The target is an IS1595 family transposase.

Target sequence: MQSPALFHALLDYLEAHNTLPIDIQRFVDRWHRLRPHDAFPCPVCYLVGEEQPLAALPAQGDFEPFKCPGCQTQFDIPIDE

Starting antibody Fv (each chain numbered sequentially, with H: marking heavy-chain residues, L: light-chain residues and no prefix the target's): VH: EVQLVESGGGLVQPGGSLRLSCAASGFSISDYFIHWVRQAPGKGLEWVARIMPEYDYTRYADSVKGRFTISADTSKNTAYLQMNSLRAEDTAVYYCSRPTRSGDLAMDVWGQGTLVTVSS VL: DIQMTQSPSSLSASVGDRVTITCRASQDIKDVLAWYQQKPGKAPKLLIYSATNLQSGVPSRFSGSRSGTDFTLTISSLQPEDFATYYCQQSLSIPGTFGQGTKVEIK

Folding the sequences together gives this model.
Amino acid sequence: MQSPALFHALLDYLEAHNTLPIDIQRFVDRWHRLRPHDAFPCPVCYLVGEEQPLAALPAQGDFEPFKCPGCQTQFDIPIDE
Amino acid sequence: EVQLVESGGGLVQPGGSLRLSCAASGFSISDYFIHWVRQAPGKGLEWVARIMPEYDYTRYADSVKGRFTISADTSKNTAYLQMNSLRAEDTAVYYCSRPTRSGDLAMDVWGQGTLVTVSS
Amino acid sequence: DIQMTQSPSSLSASVGDRVTITCRASQDIKDVLAWYQQKPGKAPKLLIYSATNLQSGVPSRFSGSRSGTDFTLTISSLQPEDFATYYCQQSLSIPGTFGQGTKVEIK
């Protein structure tokens, strides 16, 4: 099961950093190939040619945090009910 | 072959609404970004909105944010542009387009366009 | 937003002339620049992508080049079917912005 809110946040990050269109497409293709239970790729590490999975952290109030153990970047995803 | 066909244009009063359709054939819209680009009479091209249908990932020009909604129905292989709170400056021919999947995502397939006229 | 300044806004030329149209980007857009041709009442047609690459089916008299943020479309020997309006577009940064257009008219 894919998280639409997380996907959107990661793509927003890539687009805000003037990522080449082909590299955005490659990131999307990788996302499409994720199996159930695969960790989601960190876009920050992706931009420097590294592969690091995001770690999902326990929900904090109205947010579910996802943090990259490699670069320490965190994405706080709103919990929809 | 590969085609995009727009429909739904017409005459509408300011403040009114209109829904445009972009029917695709020869390819699956799930595999591509789909864009709307408009051209006011005698003027140049202006990008309006984009969707990645598989993930419902959308972007809008500042001039239409909050008024226009792009959407897609992959089962009908069709994208839509819901236009609300229309203004005279929205008068244009509206094109849908598909970018190439290679290179810089340049728009290699365009529809014929559908005219929207916003006039009292 | 990245502004694309296209020049000239119009030009008159004869069949056989060499025609040059330029676009300048307000900031670095790398090679993420396309050129389109549009005839009256028709949708735009892609000519050049990635600044220099000729789209399939486009005649070899069309070429593109880049120098920094300056981009050029050249038609080496103008043909009767080349009288049209030409647009550049950057797609590196959202919104993907178009130049104002260059109308090429018969002299």

The structures and effects described here are all model-based predictions, and none has been tested experimentally.

## Variant 1

In H:p.Phe33Tyr/H:p.Tyr55Phe/H:p.Asp104Trp, the most engaged residue replaced is H:Tyr55, which lies against Phe7 and Trp31 and hydrogen-bonds to His32 and, through its backbone, His8. H:Phe33 only grazes Gln25, as H:Asp104 does Pro21.

The combination is predicted to weaken binding, so the starting design remains the running best. H:Phe55 keeps the packing and backbone bond but loses the bond to His32. H:Tyr33 brushes Ile24, H:Trp104 meets Ile22 and H:Met52 gains Leu11. The lost hydroxyl may outweigh that extra packing, though no change is isolated.

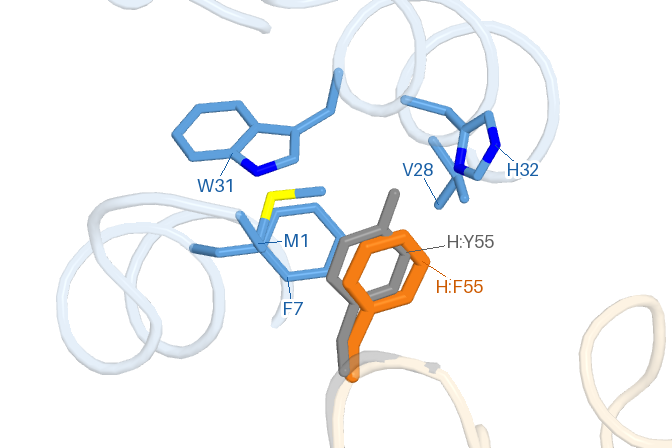
H:p.Tyr55Phe, with the old side chain gray, the new one orange, and target residues including Phe7, Trp31 and His32 blue. Only one of the repeated predictions is pictured each time, with dashes for its possible hydrogen bonds; the text follows the consensus of the predictions, so the two can differ.

## Variant 2

H:p.Leu105Tyr puts an aromatic ring in place of a CDR-H3 leucine that rests on Pro21. Predicted binding strengthens, and this becomes the running best. The tyrosine has the same partner, so the gain may reflect how well a flat aromatic face fits against a proline ring.

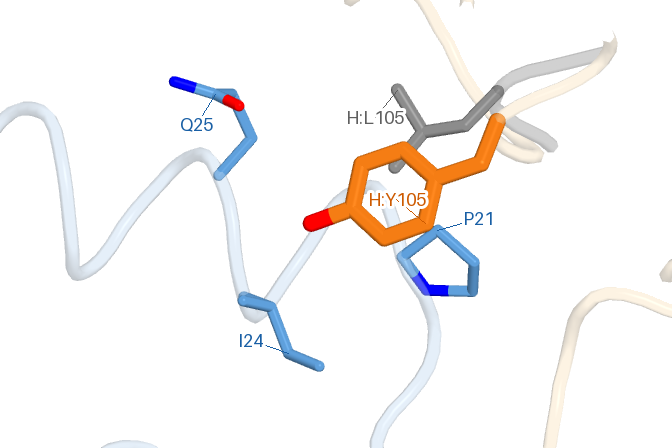
H:p.Leu105Tyr beside Pro21, Ile24 and Gln25.

## Variant 3

H:p.Arg101Tyr/H:p.Tyr105Leu/L:p.Gly96Gln replaces an arginine that leans on Gln25 and forms a salt bridge with Asp29, the tyrosine on Pro21, and a CDR-L3 glycine with no stable contact.

The model has binding weakening sharply, and the changes are dropped. H:Leu105 still meets Pro21, but neither H:Tyr101 nor L:Gln96 settles against the target, and H:Tyr57 loses its packing against Asp12. Giving up the salt bridge for nothing in return is a plausible part of the cost.

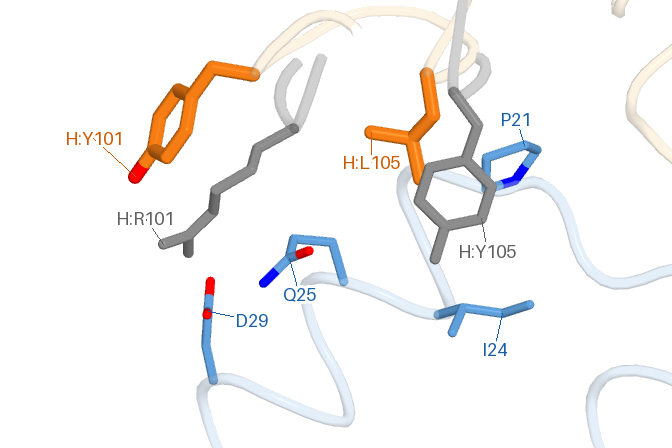
H:p.Arg101Tyr/H:p.Tyr105Leu with Pro21, Ile24, Gln25 and Asp29.

## Variant 4

H:p.Tyr57Leu acts in CDR-H2, where the tyrosine lies along a helical face formed by His8, Leu11, Asp12 and Glu15 and hydrogen-bonds to the acidic residues.

This change alone is predicted to weaken binding greatly and is not kept. The model can no longer place the antibody reliably. Leucine offers neither the broad ring nor the hydroxyl, and this partly polar surface probably needs both.

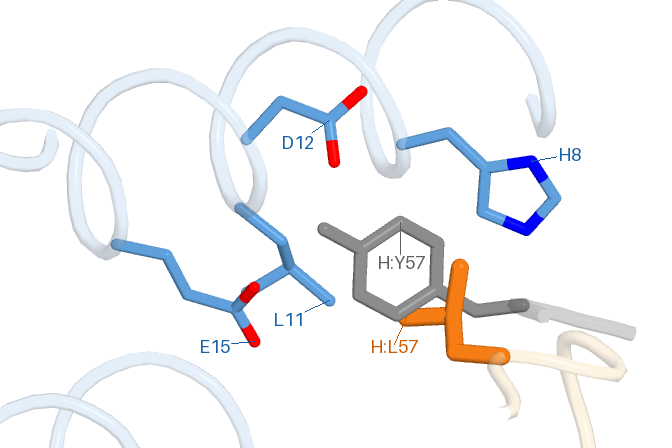
H:p.Tyr57Leu with His8, Leu11, Asp12 and Glu15.

## Variant 5

H:p.Arg50Leu/H:p.Tyr57Trp/H:p.Tyr105Arg changes that same tyrosine, along with the arginine salt-bridged to Glu15 and the ring on Pro21.

Computed binding is far weaker, and the running best stands. There is no trustworthy pose to inspect. Leucine cannot pair with Glu15 and tryptophan lacks the phenolic hydroxyl, so losing the hold on the acidic patch is a reasonable guess, although H:Arg105 may contribute too.

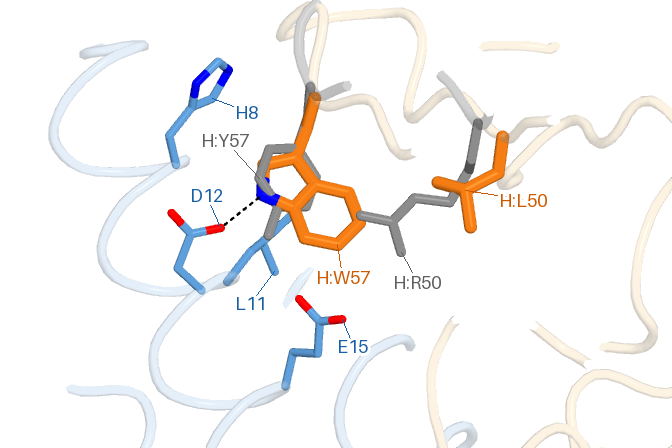
H:p.Arg50Leu/H:p.Tyr57Trp with His8, Leu11, Asp12 and Glu15.

## Variant 6

Next is H:p.Gly103Arg/H:p.Asp104Glu/L:p.Leu92Val. H:Gly103 forms a main-chain hydrogen bond with the backbone of Ile22, H:Asp104 skims Pro21, and L:Leu92 sits against Asn18 and Leu20 in the target's loop.

Together they weaken predicted binding markedly and are set aside. H:Arg103 makes no lasting contact, H:Glu104 still skims Pro21, and L:Val92 only brushes Asn18, Thr19 and Pro21. L:Lys30 also loses a hydrogen bond to the Asn18 backbone. Both chains appear to loosen their grip around this loop.

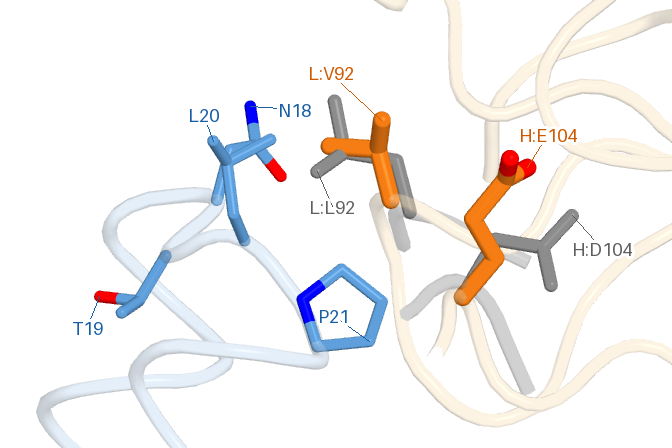
H:p.Asp104Glu/L:p.Leu92Val near Asn18, Thr19, Leu20 and Pro21.

## Variant 7

H:p.Met52Thr/H:p.Tyr55Ile/H:p.Gly103Ala replaces the methionine on Phe7 and Val28, the tyrosine on Phe7 and Trp31 whose backbone bonds to His8, and the glycine bonded to Ile22.

Binding is expected to weaken severely, so none is carried forward. The binding mode becomes uncertain. Shorter, beta-branched side chains may fail to cover the hydrophobic patch, and alanine may restrict the CDR-H3 backbone, but these effects cannot be separated.

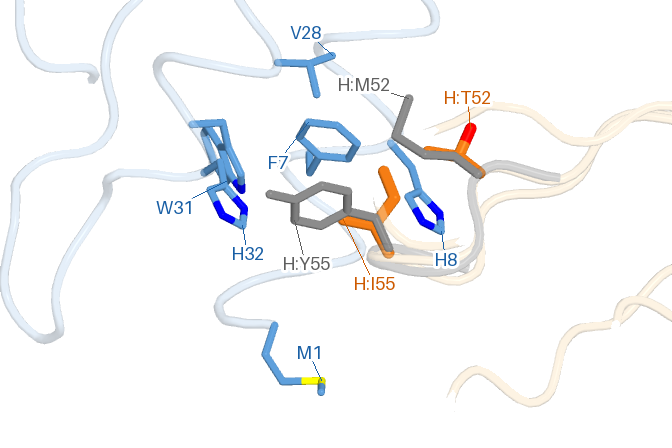
H:p.Met52Thr/H:p.Tyr55Ile, laid onto the earlier design's pose, near Phe7, His8, Val28 and Trp31.

## Variant 8

L:p.Asp31Asn removes the charge from a CDR-L1 residue with no persistent target contact. Predicted binding is essentially unchanged, and the running best keeps its aspartate. The asparagine finds no partner either, which probably explains the indifference.

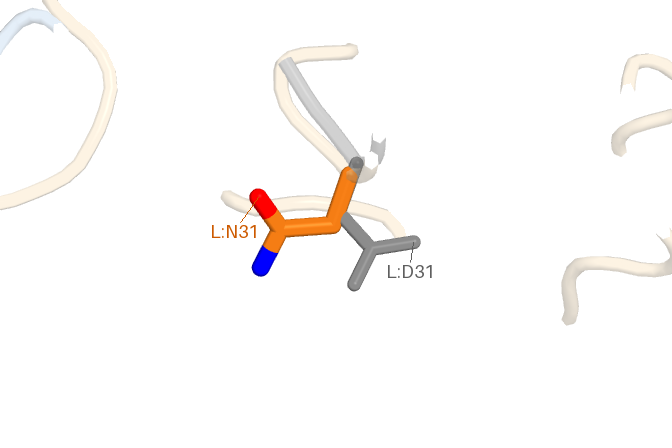
L:p.Asp31Asn, with no target residue near enough to draw.

## Variant 9

H:p.Pro99Ser/H:p.Arg101Tyr/H:p.Tyr105Leu lies entirely within CDR-H3. The proline has no stable target contact, the arginine engages Gln25 and Asp29, and the tyrosine covers Pro21.

This set is predicted to strengthen binding and becomes the running best. H:Tyr101 nestles among Pro21, Ile24, Gln25 and Val28 and hydrogen-bonds to Glu15, while H:Leu105 only grazes Pro21. H:Tyr55 trades Trp31 for Val28, and H:Met52 loses Phe7.

Variant 3 shares the changes at H:101 and H:105, yet its tyrosine finds no such seat. H:Ser99 does not engage the target, so removing the proline may free the loop to position the ring. That remains an inference, because variant 3 also carries L:Gln96.

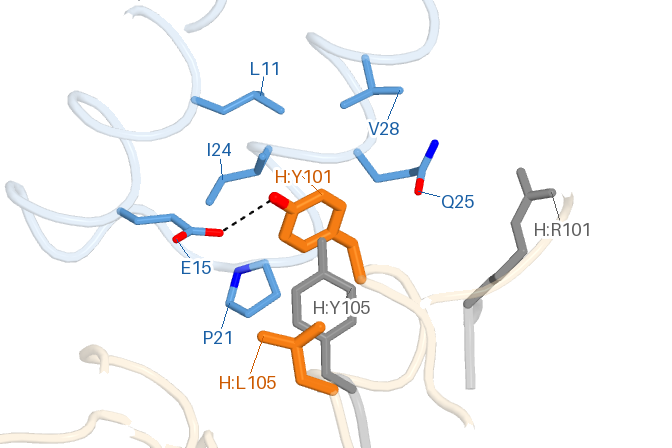
H:p.Arg101Tyr/H:p.Tyr105Leu, with the old binder laid onto the new pose, near Glu15, Pro21, Ile24, Gln25 and Val28.

## Variant 10

L:p.Asp31Asn/L:p.Gln55Glu/L:p.Gly96Glu changes a residue in each light-chain CDR, none in steady contact with the target. Modelled binding stays about level, and the changes are not adopted. L:Asn31 just reaches Leu20 and the glutamates remain unengaged, suggesting that these sites tolerate some change in charge.

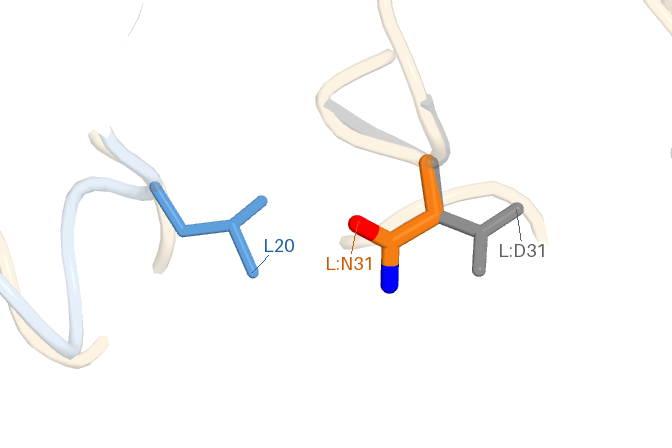
L:p.Asp31Asn beside Leu20.

## Variant 11

H:p.Glu54Ser shortens a CDR-H2 side chain that hydrogen-bonds to His32. It makes little difference to predicted binding, and the glutamate stays. Serine loses the contact, so the bond seems to be worth little, perhaps because water can satisfy the same groups.

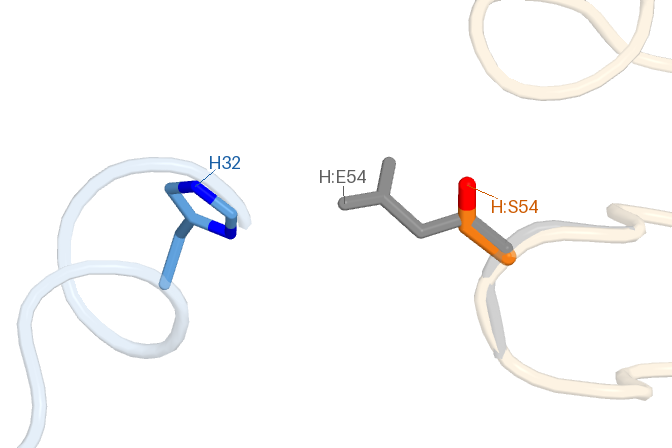
H:p.Glu54Ser beside His32.

## Variant 12

H:p.Arg59Ser/H:p.Tyr101Ser/H:p.Asp104Glu replaces the arginine that forms salt bridges with Asp12 and Glu15, the tyrosine seated between Glu15 and the Pro21 to Val28 stretch, and an aspartate lightly touching Pro21 and Ile22.

The prediction is much weaker binding, and the variant is discarded. No dependable pose emerges. The serines are the likelier culprits, since they remove both charge pairing and a large packing surface, but neither is tested alone.

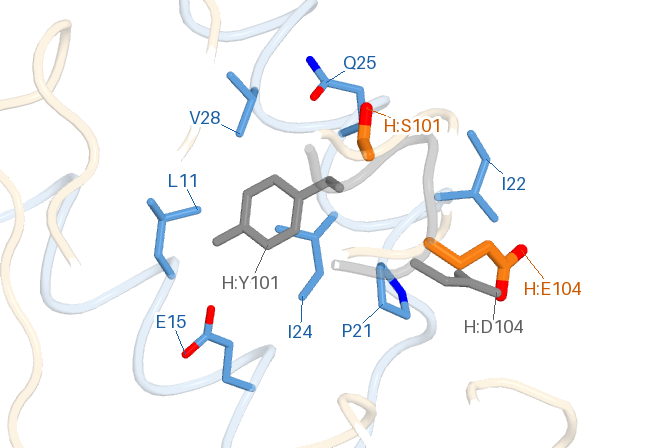
H:p.Tyr101Ser/H:p.Asp104Glu, laid onto the earlier design's pose, near Glu15, Pro21, Ile22, Ile24, Gln25 and Val28.

## Variant 13

L:p.Val32Leu adds one carbon to a CDR-L1 side chain resting against Pro21. Computed binding weakens greatly, so valine is retained. Leucine still meets Pro21, and the contacts do not explain the loss; the space may simply suit the more compact shape.

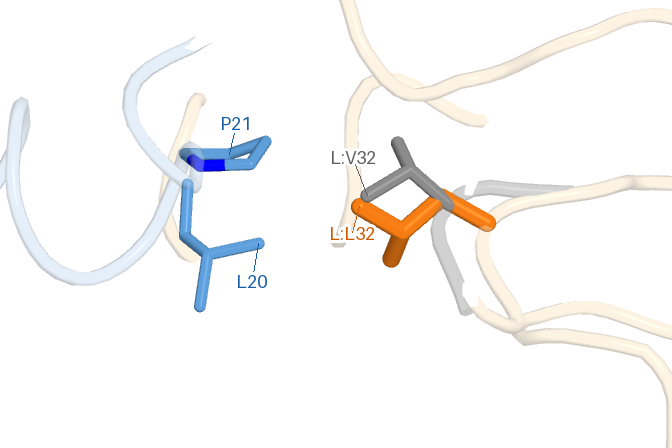
L:p.Val32Leu beside Leu20 and Pro21.

## Variant 14

H:p.Tyr57Thr/H:p.Tyr101Arg/L:p.Leu92His changes the tyrosine along His8 to Glu15, the tyrosine spanning Glu15 and Pro21 to Val28, and the leucine on Asn18 and Leu20.

Binding is predicted to weaken drastically, leaving the running best in place. The antibody adopts a different pose, with H:Thr57 on Val48 and L:His92 on Glu51. H:Arg101 lies against Asp23, Tyr46 and Gly49 and pairs with Glu51, but sits near the like-charged Arg30. These contacts probably reflect a poor fallback once the original anchors are gone.

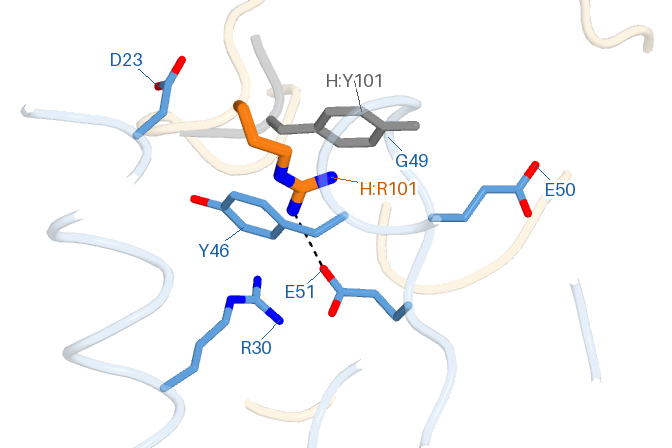
H:p.Tyr101Arg, with the old binder laid onto the new pose, near Asp23, Arg30, Tyr46, Gly49 and Glu51.

## Variant 15

H:p.Arg50Lys exchanges the arginine paired with Glu15 for another basic residue. Predicted binding holds roughly steady, and arginine remains. Lysine preserves the salt bridge, suggesting that the charge matters more than the group carrying it. Elsewhere, H:Tyr55 gains Met1, L:Ser93 hydrogen-bonds to Asn18, and H:Glu54 lets go of His32.

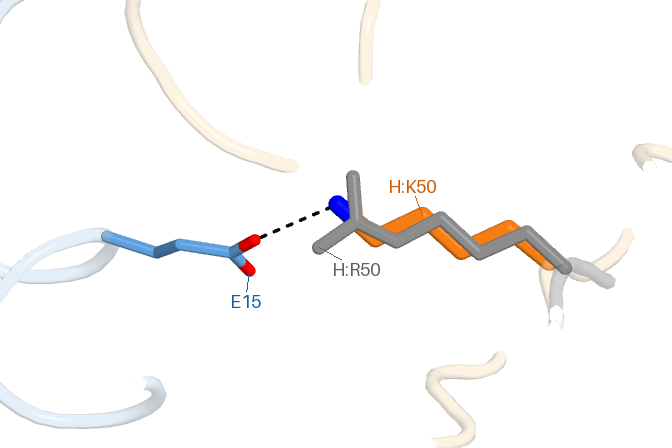
H:p.Arg50Lys beside Glu15.

## Variant 16

H:p.Gly103Arg now comes alone, at a glycine that no longer holds a steady bond to Ile22. The model finds binding much the same, and the change is left out. Arginine is equally unengaged. This does not clear it in variant 6, where the earlier loop had a backbone bond to lose.

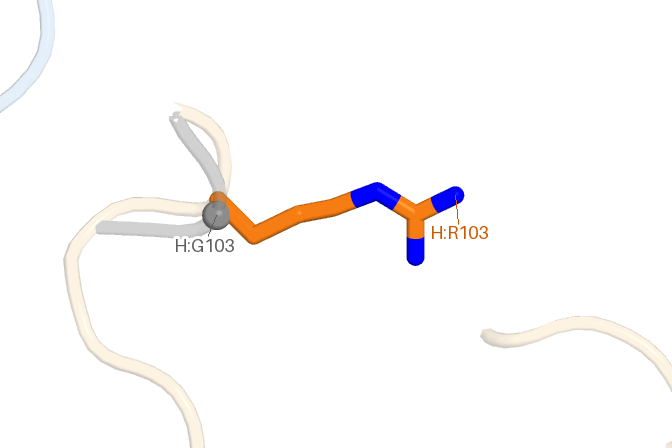
H:p.Gly103Arg, with no target residue close enough to show.

## Variant 17

H:p.Tyr57His puts a smaller ring where tyrosine covers His8, Leu11, Asp12 and Glu15. It weakens predicted binding and is not kept. Histidine still rests on His8 and Leu11 and hydrogen-bonds to Asp12, but loses the packing against the acidic residues and the bonds to Glu15 and the Asp12 backbone. H:Glu54 also loses His32. A polar ring apparently does part of tyrosine's job, which fits the heavier loss with leucine.

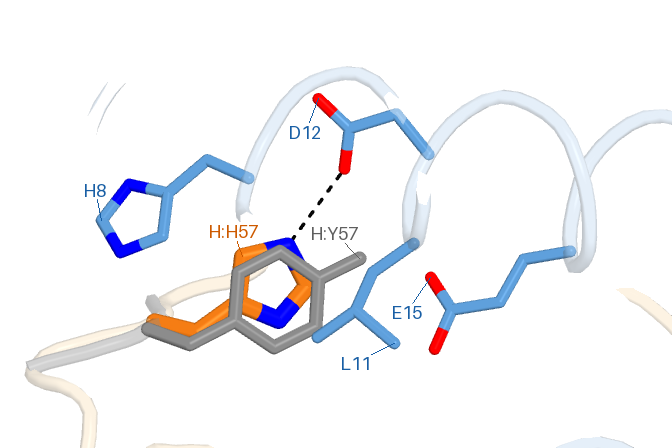
H:p.Tyr57His with His8, Leu11, Asp12 and Glu15.

## What the target wants from a binder

The best design overall is variant 9: VH: EVQLVESGGGLVQPGGSLRLSCAASGFSISDYFIHWVRQAPGKGLEWVARIMPEYDYTRYADSVKGRFTISADTSKNTAYLQMNSLRAEDTAVYYCSRSTYSGDLAMDVWGQGTLVTVSS VL: DIQMTQSPSSLSASVGDRVTITCRASQDIKDVLAWYQQKPGKAPKLLIYSATNLQSGVPSRFSGSRSGTDFTLTISSLQPEDFATYYCQQSLSIPGTFGQGTKVEIK

Because H:105 has returned to leucine, it differs from the start only by H:p.Pro99Ser/H:p.Arg101Tyr. It is predicted to bind far more strongly than the start, with a confidently modelled interface.

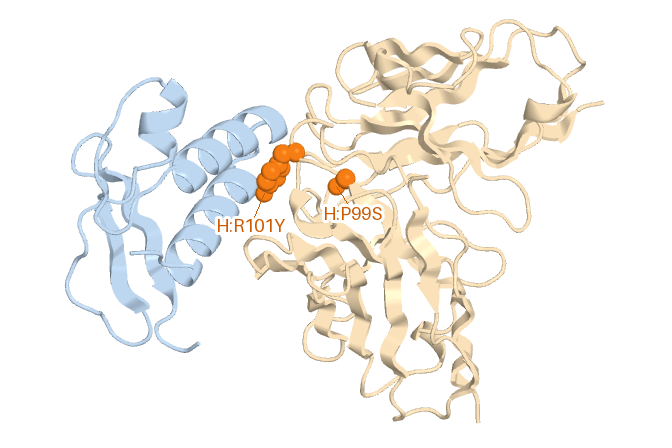
The final complex, with the target pale blue, the binder pale orange and the side chains of H:p.Pro99Ser/H:p.Arg101Tyr as orange spheres.

The predictions favor tyrosines that combine packing with hydrogen bonding: H:Tyr57 along the helix from His8 to Glu15, and H:Tyr101, accompanied by H:Ser99, between Glu15 and the helix from Pro21 to Val28. They also favor keeping positive charge opposite Asp12 and Glu15, with arginine at H:59 and arginine or lysine at H:50. Around this core, H:Met52 and H:Tyr55 cover the Phe7 and Val28 patch, compact L:Val32 meets Pro21, and L:Leu92 reaches Asn18 and Leu20. The evidence for H:52, H:55, H:59, H:99, H:101 and L:92 comes only from combined changes.

The model disfavors leucine or histidine at H:57, leucine at L:32, and combinations that strip away the anchoring rings or the salt bridges to Asp12 and Glu15. In the final design, H:54, H:103, L:31, L:55 and L:96 tolerate the substitutions tried there, with no predicted gain.